Side-chain preferences of a minibinder against NusB

The binder covers a surface of the bacterial antitermination protein NusB where strands present aromatic and aliphatic side chains, bordered by loops and helices that offer backbone groups and charges. The binder is a helical miniprotein of 74 residues. All structures and binding outcomes here are computational estimates, and none has been measured.

Target sequence: MLEFNAMLIRPAGVGTWTYLNVPVHVDEVFGTKNQVKVKGTLNDIPFQGTLMPHGDGSHFLVVNKEIRDAARVTTGDTVHCTIEQDFGARAVLAPDDFLQSLMQHESANLFYEELAYSYQKEYVAWIDSAKRPETRTRRIQQAVEKLSRAEKLKS

Starting binder: SDKYLDELKKLLAELEKKKKEGIEDKEIRFDARMLINILEAVVNPFADDPISMDDDEKKGFIGQSRITLAEINQ

Co-folded model of the target and the binder:
């Protein structure tokens, strides 16, 4: 669990979107340089969110209007945050036929396991949306090929 | 339906192209990386984190992305 104070920042220029910088090296605390799904409080208001990497081991959190309104805060305010990793249930399990194909292609399996959950869901949803068995089989093969090349499924 | 989706996707592609070409200024490079991460979360229909922006936030975000692209091209 992390506990800290941070200032809400609106980037220069036109816009109302707002973020905060997590004042510790999240990669050292949570052991990854990737996105981190989190839950916690912002000024005692519960929230769920994602820590986004800056690329240097530090992370930021987008604080959208819904959260700002609930906490009654605005840009320039310092807020008190508590966060922990949100290991909440991954609602979509990879289907058995996709898993079987991944297990036969080690590099694809390793890359798939390292993908952020949202990109794993992208592959699974694309495979599951096939209505015909032939299309499903082709999509599984295409998915394994892309994963072997360390690629995300493109939208 | 999201009326800004096509523009957000175009901005993501432009910023990724510029990142691959290289951005010399450290502050502009930092801003570009942050914008890319947010854009991916906003345009990806399978994102499990609710980075939602209302229409006013999207307009502002589009505007800032265009300012950052213009700075890269200088």
């Amino acid at each position: 669990m992390l506990e800290f104070n941070a200032m809400l920042i609106r980037p220069a220029g036109v816009g109302t979107w707002t973020y905060l910088n997590v004042p510790v090296h999240v990669d050292e605390v949570f052991g990854t340089k990737n996105q981190v799904k989190v839950k916690g409080t912002l000024n005692d208001i519960p929230f769920q969110g994602t820590l986004m990497p800056h690329g240097d081991g530090s992370h930021f959190l987008v604080v959208n209007k819904e959260i700002r309104d609930a906490a009654r805060v605005t840009t320039g305010d310092t807020v008190h945050c508590t966060i922990e990793q949100d290991f909440g249930a991954r609602a979509v399990l990879a289907p058995d036929d996709f898993l079987q194909s991944l297990m036969q292609h080690e590099s694809a399996n390793l890359f798939y396991e390292e993908l952020a959950y949202s990109y794993q869901k992208e592959y699974v949803a694309w495979i599951d949306s096939a209505k015909r068995p032939e299309t499903r089989t082709r999509r599984i093969q295409q998915a394994v090929e892309k994963l072997s090349r360390a690629e995300k499924l493109k939208s | 339906s999201d009326k800004y989706l096509d523009e957000l996707k175009k901005l993501l592609a432009e910023l990724e192209k510029k990142k691959k070409e290289g951005i010399e200024d450290k502050e502009i490079r930092f801003d570009a990386r942050m914008l890319i991460n947010i854009l991916e979360a906003v345009v990806n229909p399978f994102a499990d984190d609710p980075i939602s922006m209302d229409d006013d936030e999207k307009k502002g975000f589009i505007g800032q992305s265009r300012i950052t692209l213009a700075e890269i091209n200088q």

In the starting model, M34 and I38 of the binder's second helix lie against a patch formed by target W17, Y19, F60 and V62. The following loop runs past target T50, M52 and N64. The third helix sets binder F61 and Q64 against target W17 and pairs binder E57 with target R68.

In the first trial, the Q64S mutant looks like an improvement in predicted binding. The glutamine rests against target P11 and W17. Serine gives up the proline contact but stays against the tryptophan, and hydrogen bonds to both W17 and the backbone of target A12. Binder M34 also gains contact with target H54. A short hydroxyl side chain probably fits the polar groups of this loop better than a long amide. Q64S is carried forward.

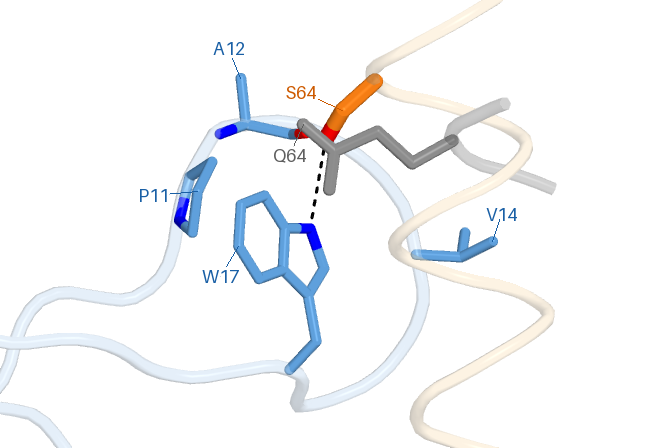
Q64S beside target P11, A12, V14 and W17, with the old side chain in gray, the new one in orange and target residues in blue. Only one of the repeated predictions is pictured each time, with dashes for its possible hydrogen bonds; some don't hold up in repeat predictions, and the text doesn't count them.

If the best design so far receives N44L and M53S, it is predicted to bind far less strongly. Both positions are in the binder's loop, where N44 has no lasting partner and M53 leans on target W17. The variant has no reliable placement on the target. Losing methionine's nonpolar contact with the indole is a plausible cause, though the two substitutions cannot be separated.

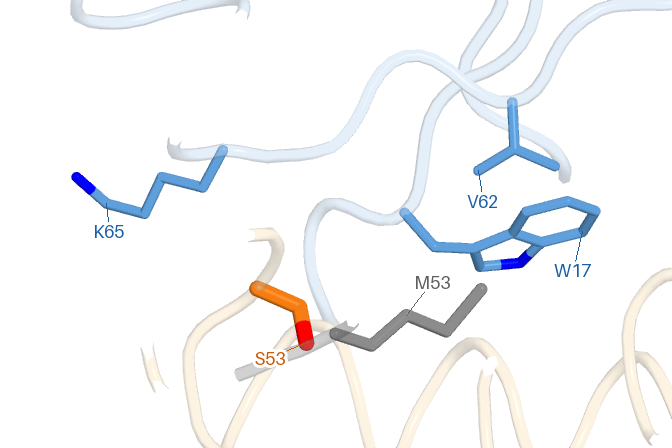
M53S, overlaid on the earlier design's pose, with target W17, V62 and K65.

Once I38V is introduced, the modelled binder is neither tighter nor weaker. Isoleucine touches target W17, F60 and V62, while valine, a carbon shorter, reaches only F60 and V62. That appears to be enough nonpolar contact at this position. The design keeps isoleucine.

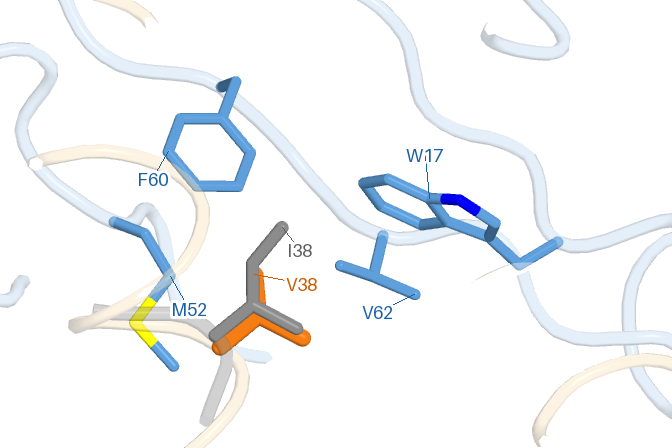
I38V with target W17, M52, F60 and V62.

N37R with D48I greatly weakens predicted binding. Binder N37, in the second helix, hydrogen bonds to the backbone of target P53, and binder D48, in the loop, to that of target Y117. The new complex is too uncertain to inspect, but arginine may be too long for the first bond, and an isoleucine side chain cannot make the second.

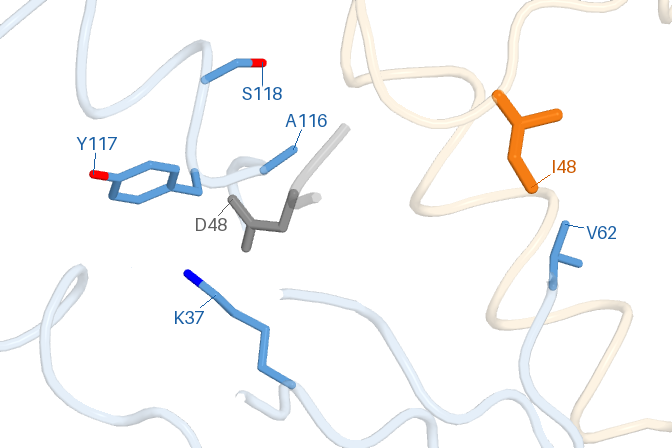
D48I, overlaid on the earlier design's pose, near target K37, A116, Y117 and S118.

The F61D mutant looks like a large step backward in the predictions. Phenylalanine lies against target W17, and with aspartate no dependable binding geometry emerges. A carboxylate is costly to strip of water and offers little surface to an indole ring, which probably explains the loss.

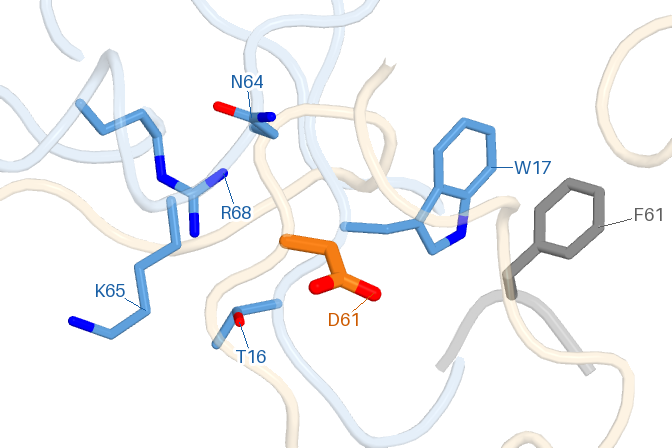
F61D, overlaid on the earlier design's pose, near target T16, W17 and K65.

If E57R and F61V are made together, the binder is expected to hold the target much less strongly. Binder E57 forms a salt bridge with target R68 and a hydrogen bond to the backbone of target K65. The variant's contacts cannot be assigned. Arginine would bring positive charge to a positive site, and valine may fall short of target W17, so either could be responsible.

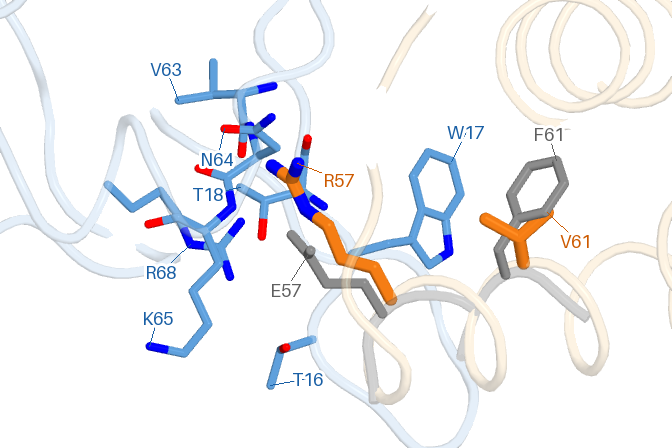
E57R and F61V, overlaid on the earlier design's pose, with target W17, N64, K65 and R68.

Once M34W is introduced, the design becomes a far weaker binder by computation. Methionine fits among target Y19, H54 and F60, whereas the tryptophan variant settles into no trustworthy arrangement. A flexible chain may adapt to these rings more easily than a large, rigid one.

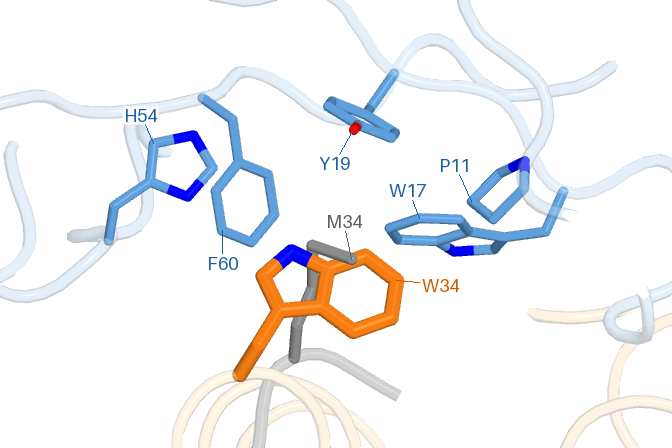
M34W among target P11, W17, Y19, H54 and F60.

R33T improves predicted binding. This second-helix arginine only grazes target H54 and G55, and threonine only grazes H54. Elsewhere, a backbone hydrogen bond between binder G60 and target V14 is lost. The contacts do not explain the gain. R33T joins Q64S in the best design so far.

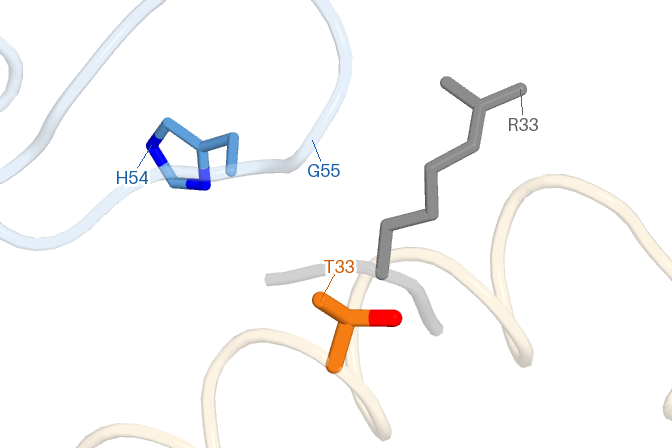
R33T beside target H54 and G55.

The mutant combining M34L, N37Y, D49N and F61V looks much worse in the models. Binder D49 has no persistent contact at this stage, but M34 and F61 meet the target's aromatic patch, and binder N37 bonds to the backbone of target P53. With these changed together and no credible complex to examine, the loss cannot be traced to one substitution.

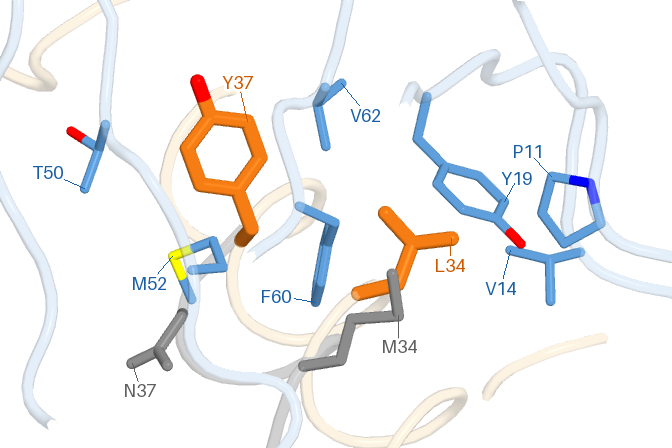
M34L and N37Y with target Y19, T50, M52, F60 and V62.

If the binder takes I38L and F61L, it is predicted to bind far more strongly. The partners are unchanged: binder position 38 meets target W17, F60 and V62, and position 61 meets target W17. The leucines may fit this surface more closely, although the contacts do not show why or which matters more. Position 61 evidently does not need an aromatic ring. Both substitutions are carried forward.

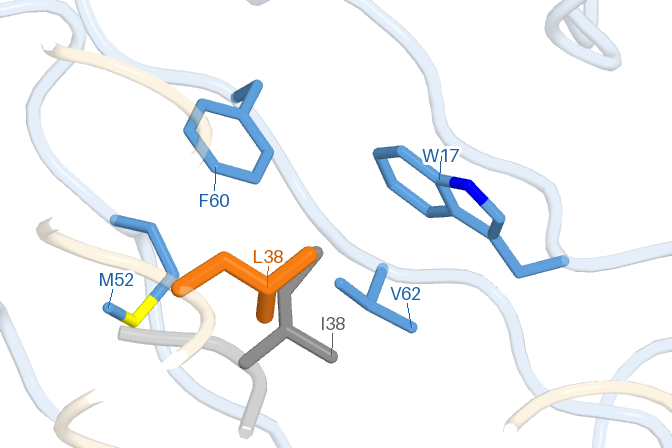
I38L with target W17, M52, F60 and V62.

With L38Y in place, the binder becomes far weaker in prediction. Leucine nestles against target W17, F60 and V62, but the tyrosine variant cannot be positioned with any certainty. Since valine, isoleucine and leucine are all accommodated, the site probably lacks room for a long ring ending in a hydroxyl.

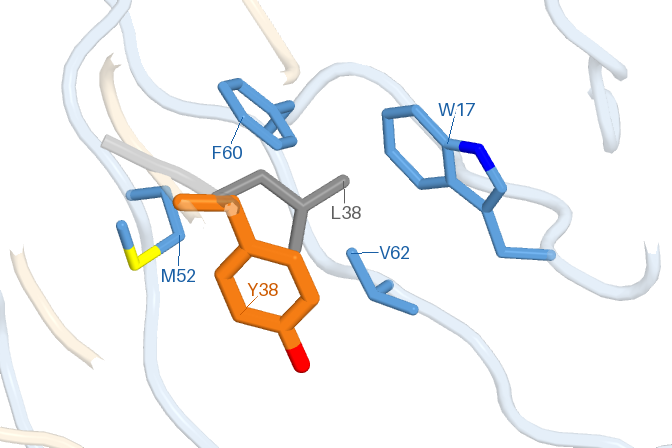
L38Y with target W17, M52, F60 and V62.

D49N has essentially no effect on predicted binding. Both side chains touch target T50 from the binder's loop, and the amide adds a hydrogen bond to target Q35. Such a bond may do little more than replace one to water. The best design so far is unchanged.

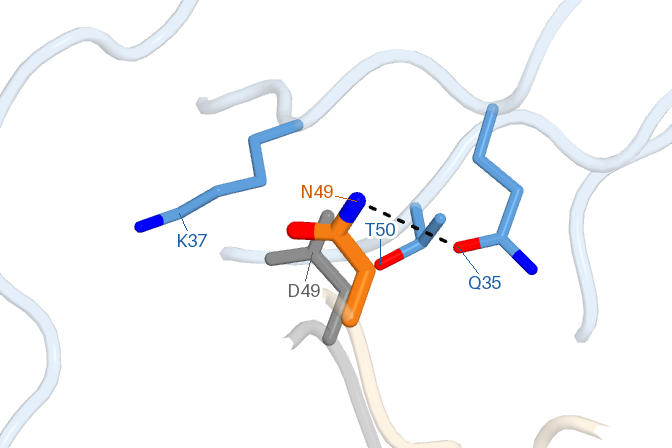
D49N with target Q35, K37 and T50, the old binder overlaid on the new pose.

The M34I, D48L, E57D and K59E mutant looks like a major setback for computed binding. Isoleucine keeps methionine's contacts with target H54 and F60 but loses W17 and Y19. Binder D57 retains the salt bridge to target R68 and the bond to the K65 backbone, and adds a bond to target T16, yet no longer lies along target N64 and K65. Binder positions 48 and 59 make little contact before or after. Binder L38 also parts from target F60, and binder N37 and D56 each lose an interaction. The penalty may reflect looser packing across the interface.

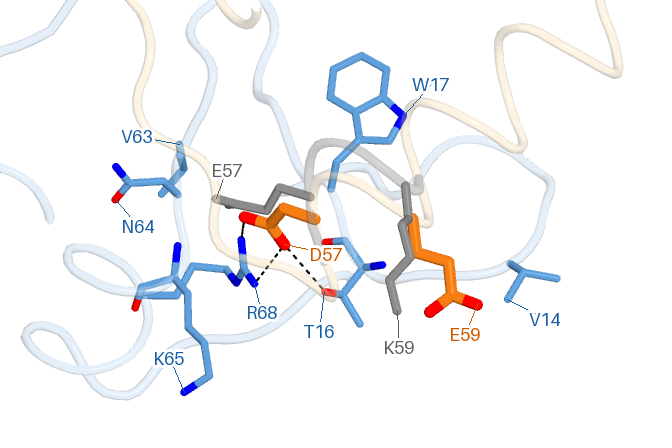
E57D and K59E with target V14, T16, W17, N64, K65 and R68.

If M34V, D48V, E57L and G60T are combined, the binder is expected to bind much less strongly. Its placement is unresolved, so only the old contacts offer clues. Leucine cannot replace the salt bridge to target R68, and valine has less reach than methionine. Binder G60 skims the target loop from V14 to W17, where threonine might crowd the backbone. Any of these could contribute.

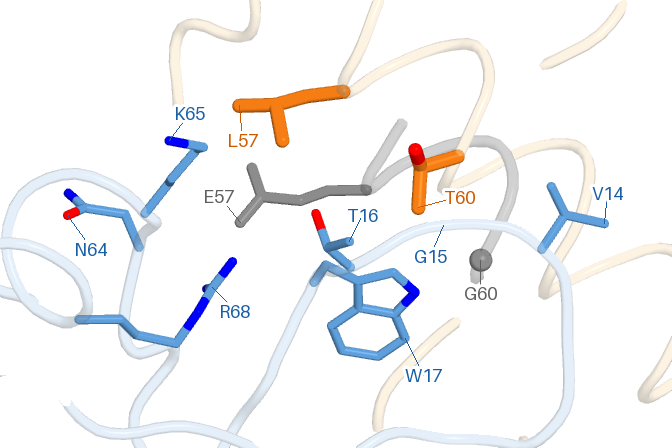
E57L and G60T with target V14, G15, T16, W17, K65 and R68.

Once L38V, D49N, P50A and D56N are introduced, the design becomes a tighter binder in the models. Binder V38 keeps leucine's partners, and N49 again bonds to target Q35. Where proline has no regular partner, A50 touches target Y119 and makes a backbone hydrogen bond to target S118. Binder N56 still bonds to target T16, though it loses the bond to that residue's backbone and the contact with target G15.

The whole binder also shifts. Its N37 gains target Q35 and M52 while ceasing to rest on P53, its I67 reaches target A12, and its A41 and I51 leave target M52. Removing proline may free the loop to meet the target, but no trial isolates that effect. All four substitutions are carried forward.

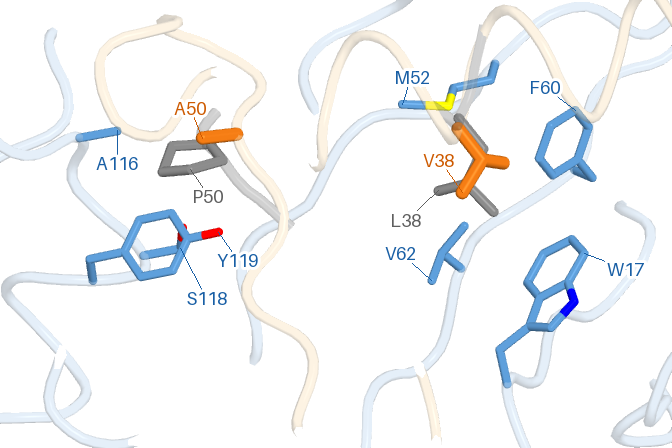
L38V and P50A with target W17, F60, V62, S118 and Y119, the old binder overlaid on the new pose.

S52D leaves predicted binding about the same. This loop serine touches target Y119 and hydrogen bonds to target E122. Aspartate loses both and sits near the like charge of target E66, but preserves the backbone hydrogen bond to target N64. The main chain may matter more than the side chain here. Serine stays.

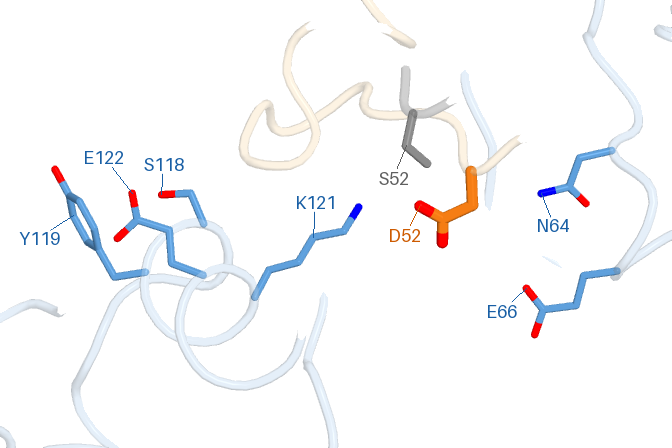
S52D near target N64, E66, Y119 and E122.

The mutant carrying M34W, A50W, D55Q and K59M looks like a large step backward in predicted affinity. Binder W34 keeps methionine's partners and adds target P11, and binder F30 gains target D56, but binder W50 loses alanine's hold on target S118 and Y119. Binder positions 55 and 59 remain marginal. The lost loop contacts may contribute, and since M34W also fares badly alone, its wider contact need not mean a better fit.

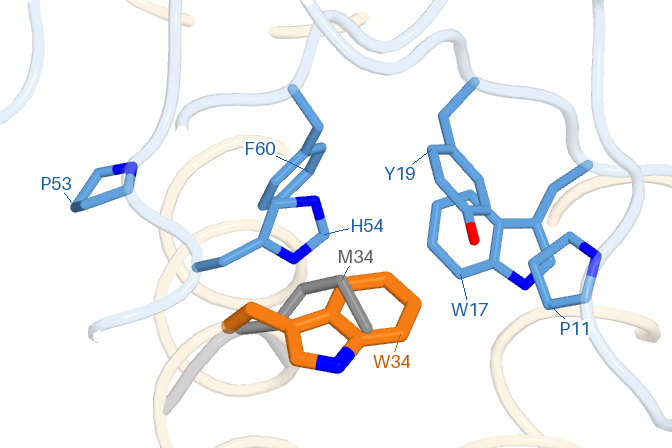
M34W with target P11, W17, Y19, H54 and F60, the old binder overlaid on the new pose.

If the best design so far takes S52A, it is predicted to bind about as strongly. Alanine keeps the backbone bond to target N64 and the contact with target Y119, and touches target E122 without bonding to it. Binder I51 regains contact with target M52. The serine hydroxyl thus appears dispensable, though the substitution is not kept.

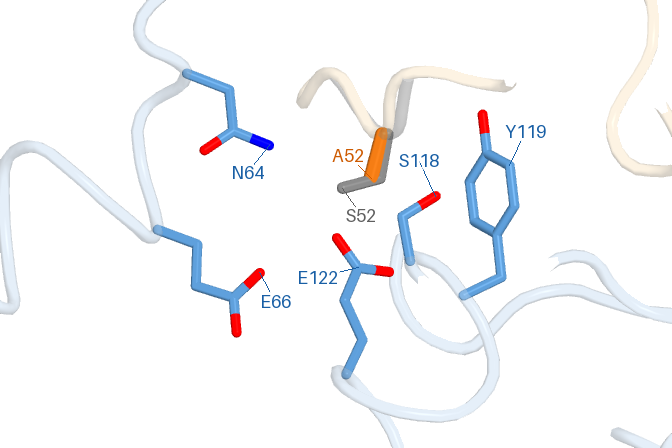
S52A near target N64, E66, Y119 and E122.

The best design overall carries R33T, I38V, D49N, P50A, D56N, F61L and Q64S, and is predicted to bind far better than the start.

Final binder: SDKYLDELKKLLAELEKKKKEGIEDKEIRFDATMLINVLEAVVNPFADNAISMDDNEKKGLIGSSRITLAEINQ

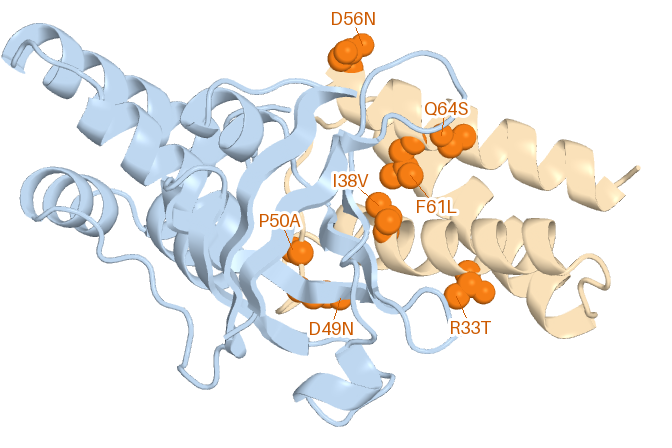
The final complex, with the target in pale blue, the binder in pale orange and side chains that differ from the start as orange spheres.

The predictions favor a binder that covers target W17, Y19, F60 and V62 with moderately sized nonpolar side chains: methionine at binder positions 34 and 53, valine, leucine or isoleucine at 38, and leucine at 61. Around this core they favor serine at 64 for target A12 and W17, and threonine at 33. The best models also keep glutamate at 57 for target K65 and R68, asparagine at 37 and alanine at 50, although these are tested only in combination. Binder positions 49 and 52 tolerate the small changes tried. The predictions argue against tryptophan at 34, tyrosine at 38 and a carboxylate at 61.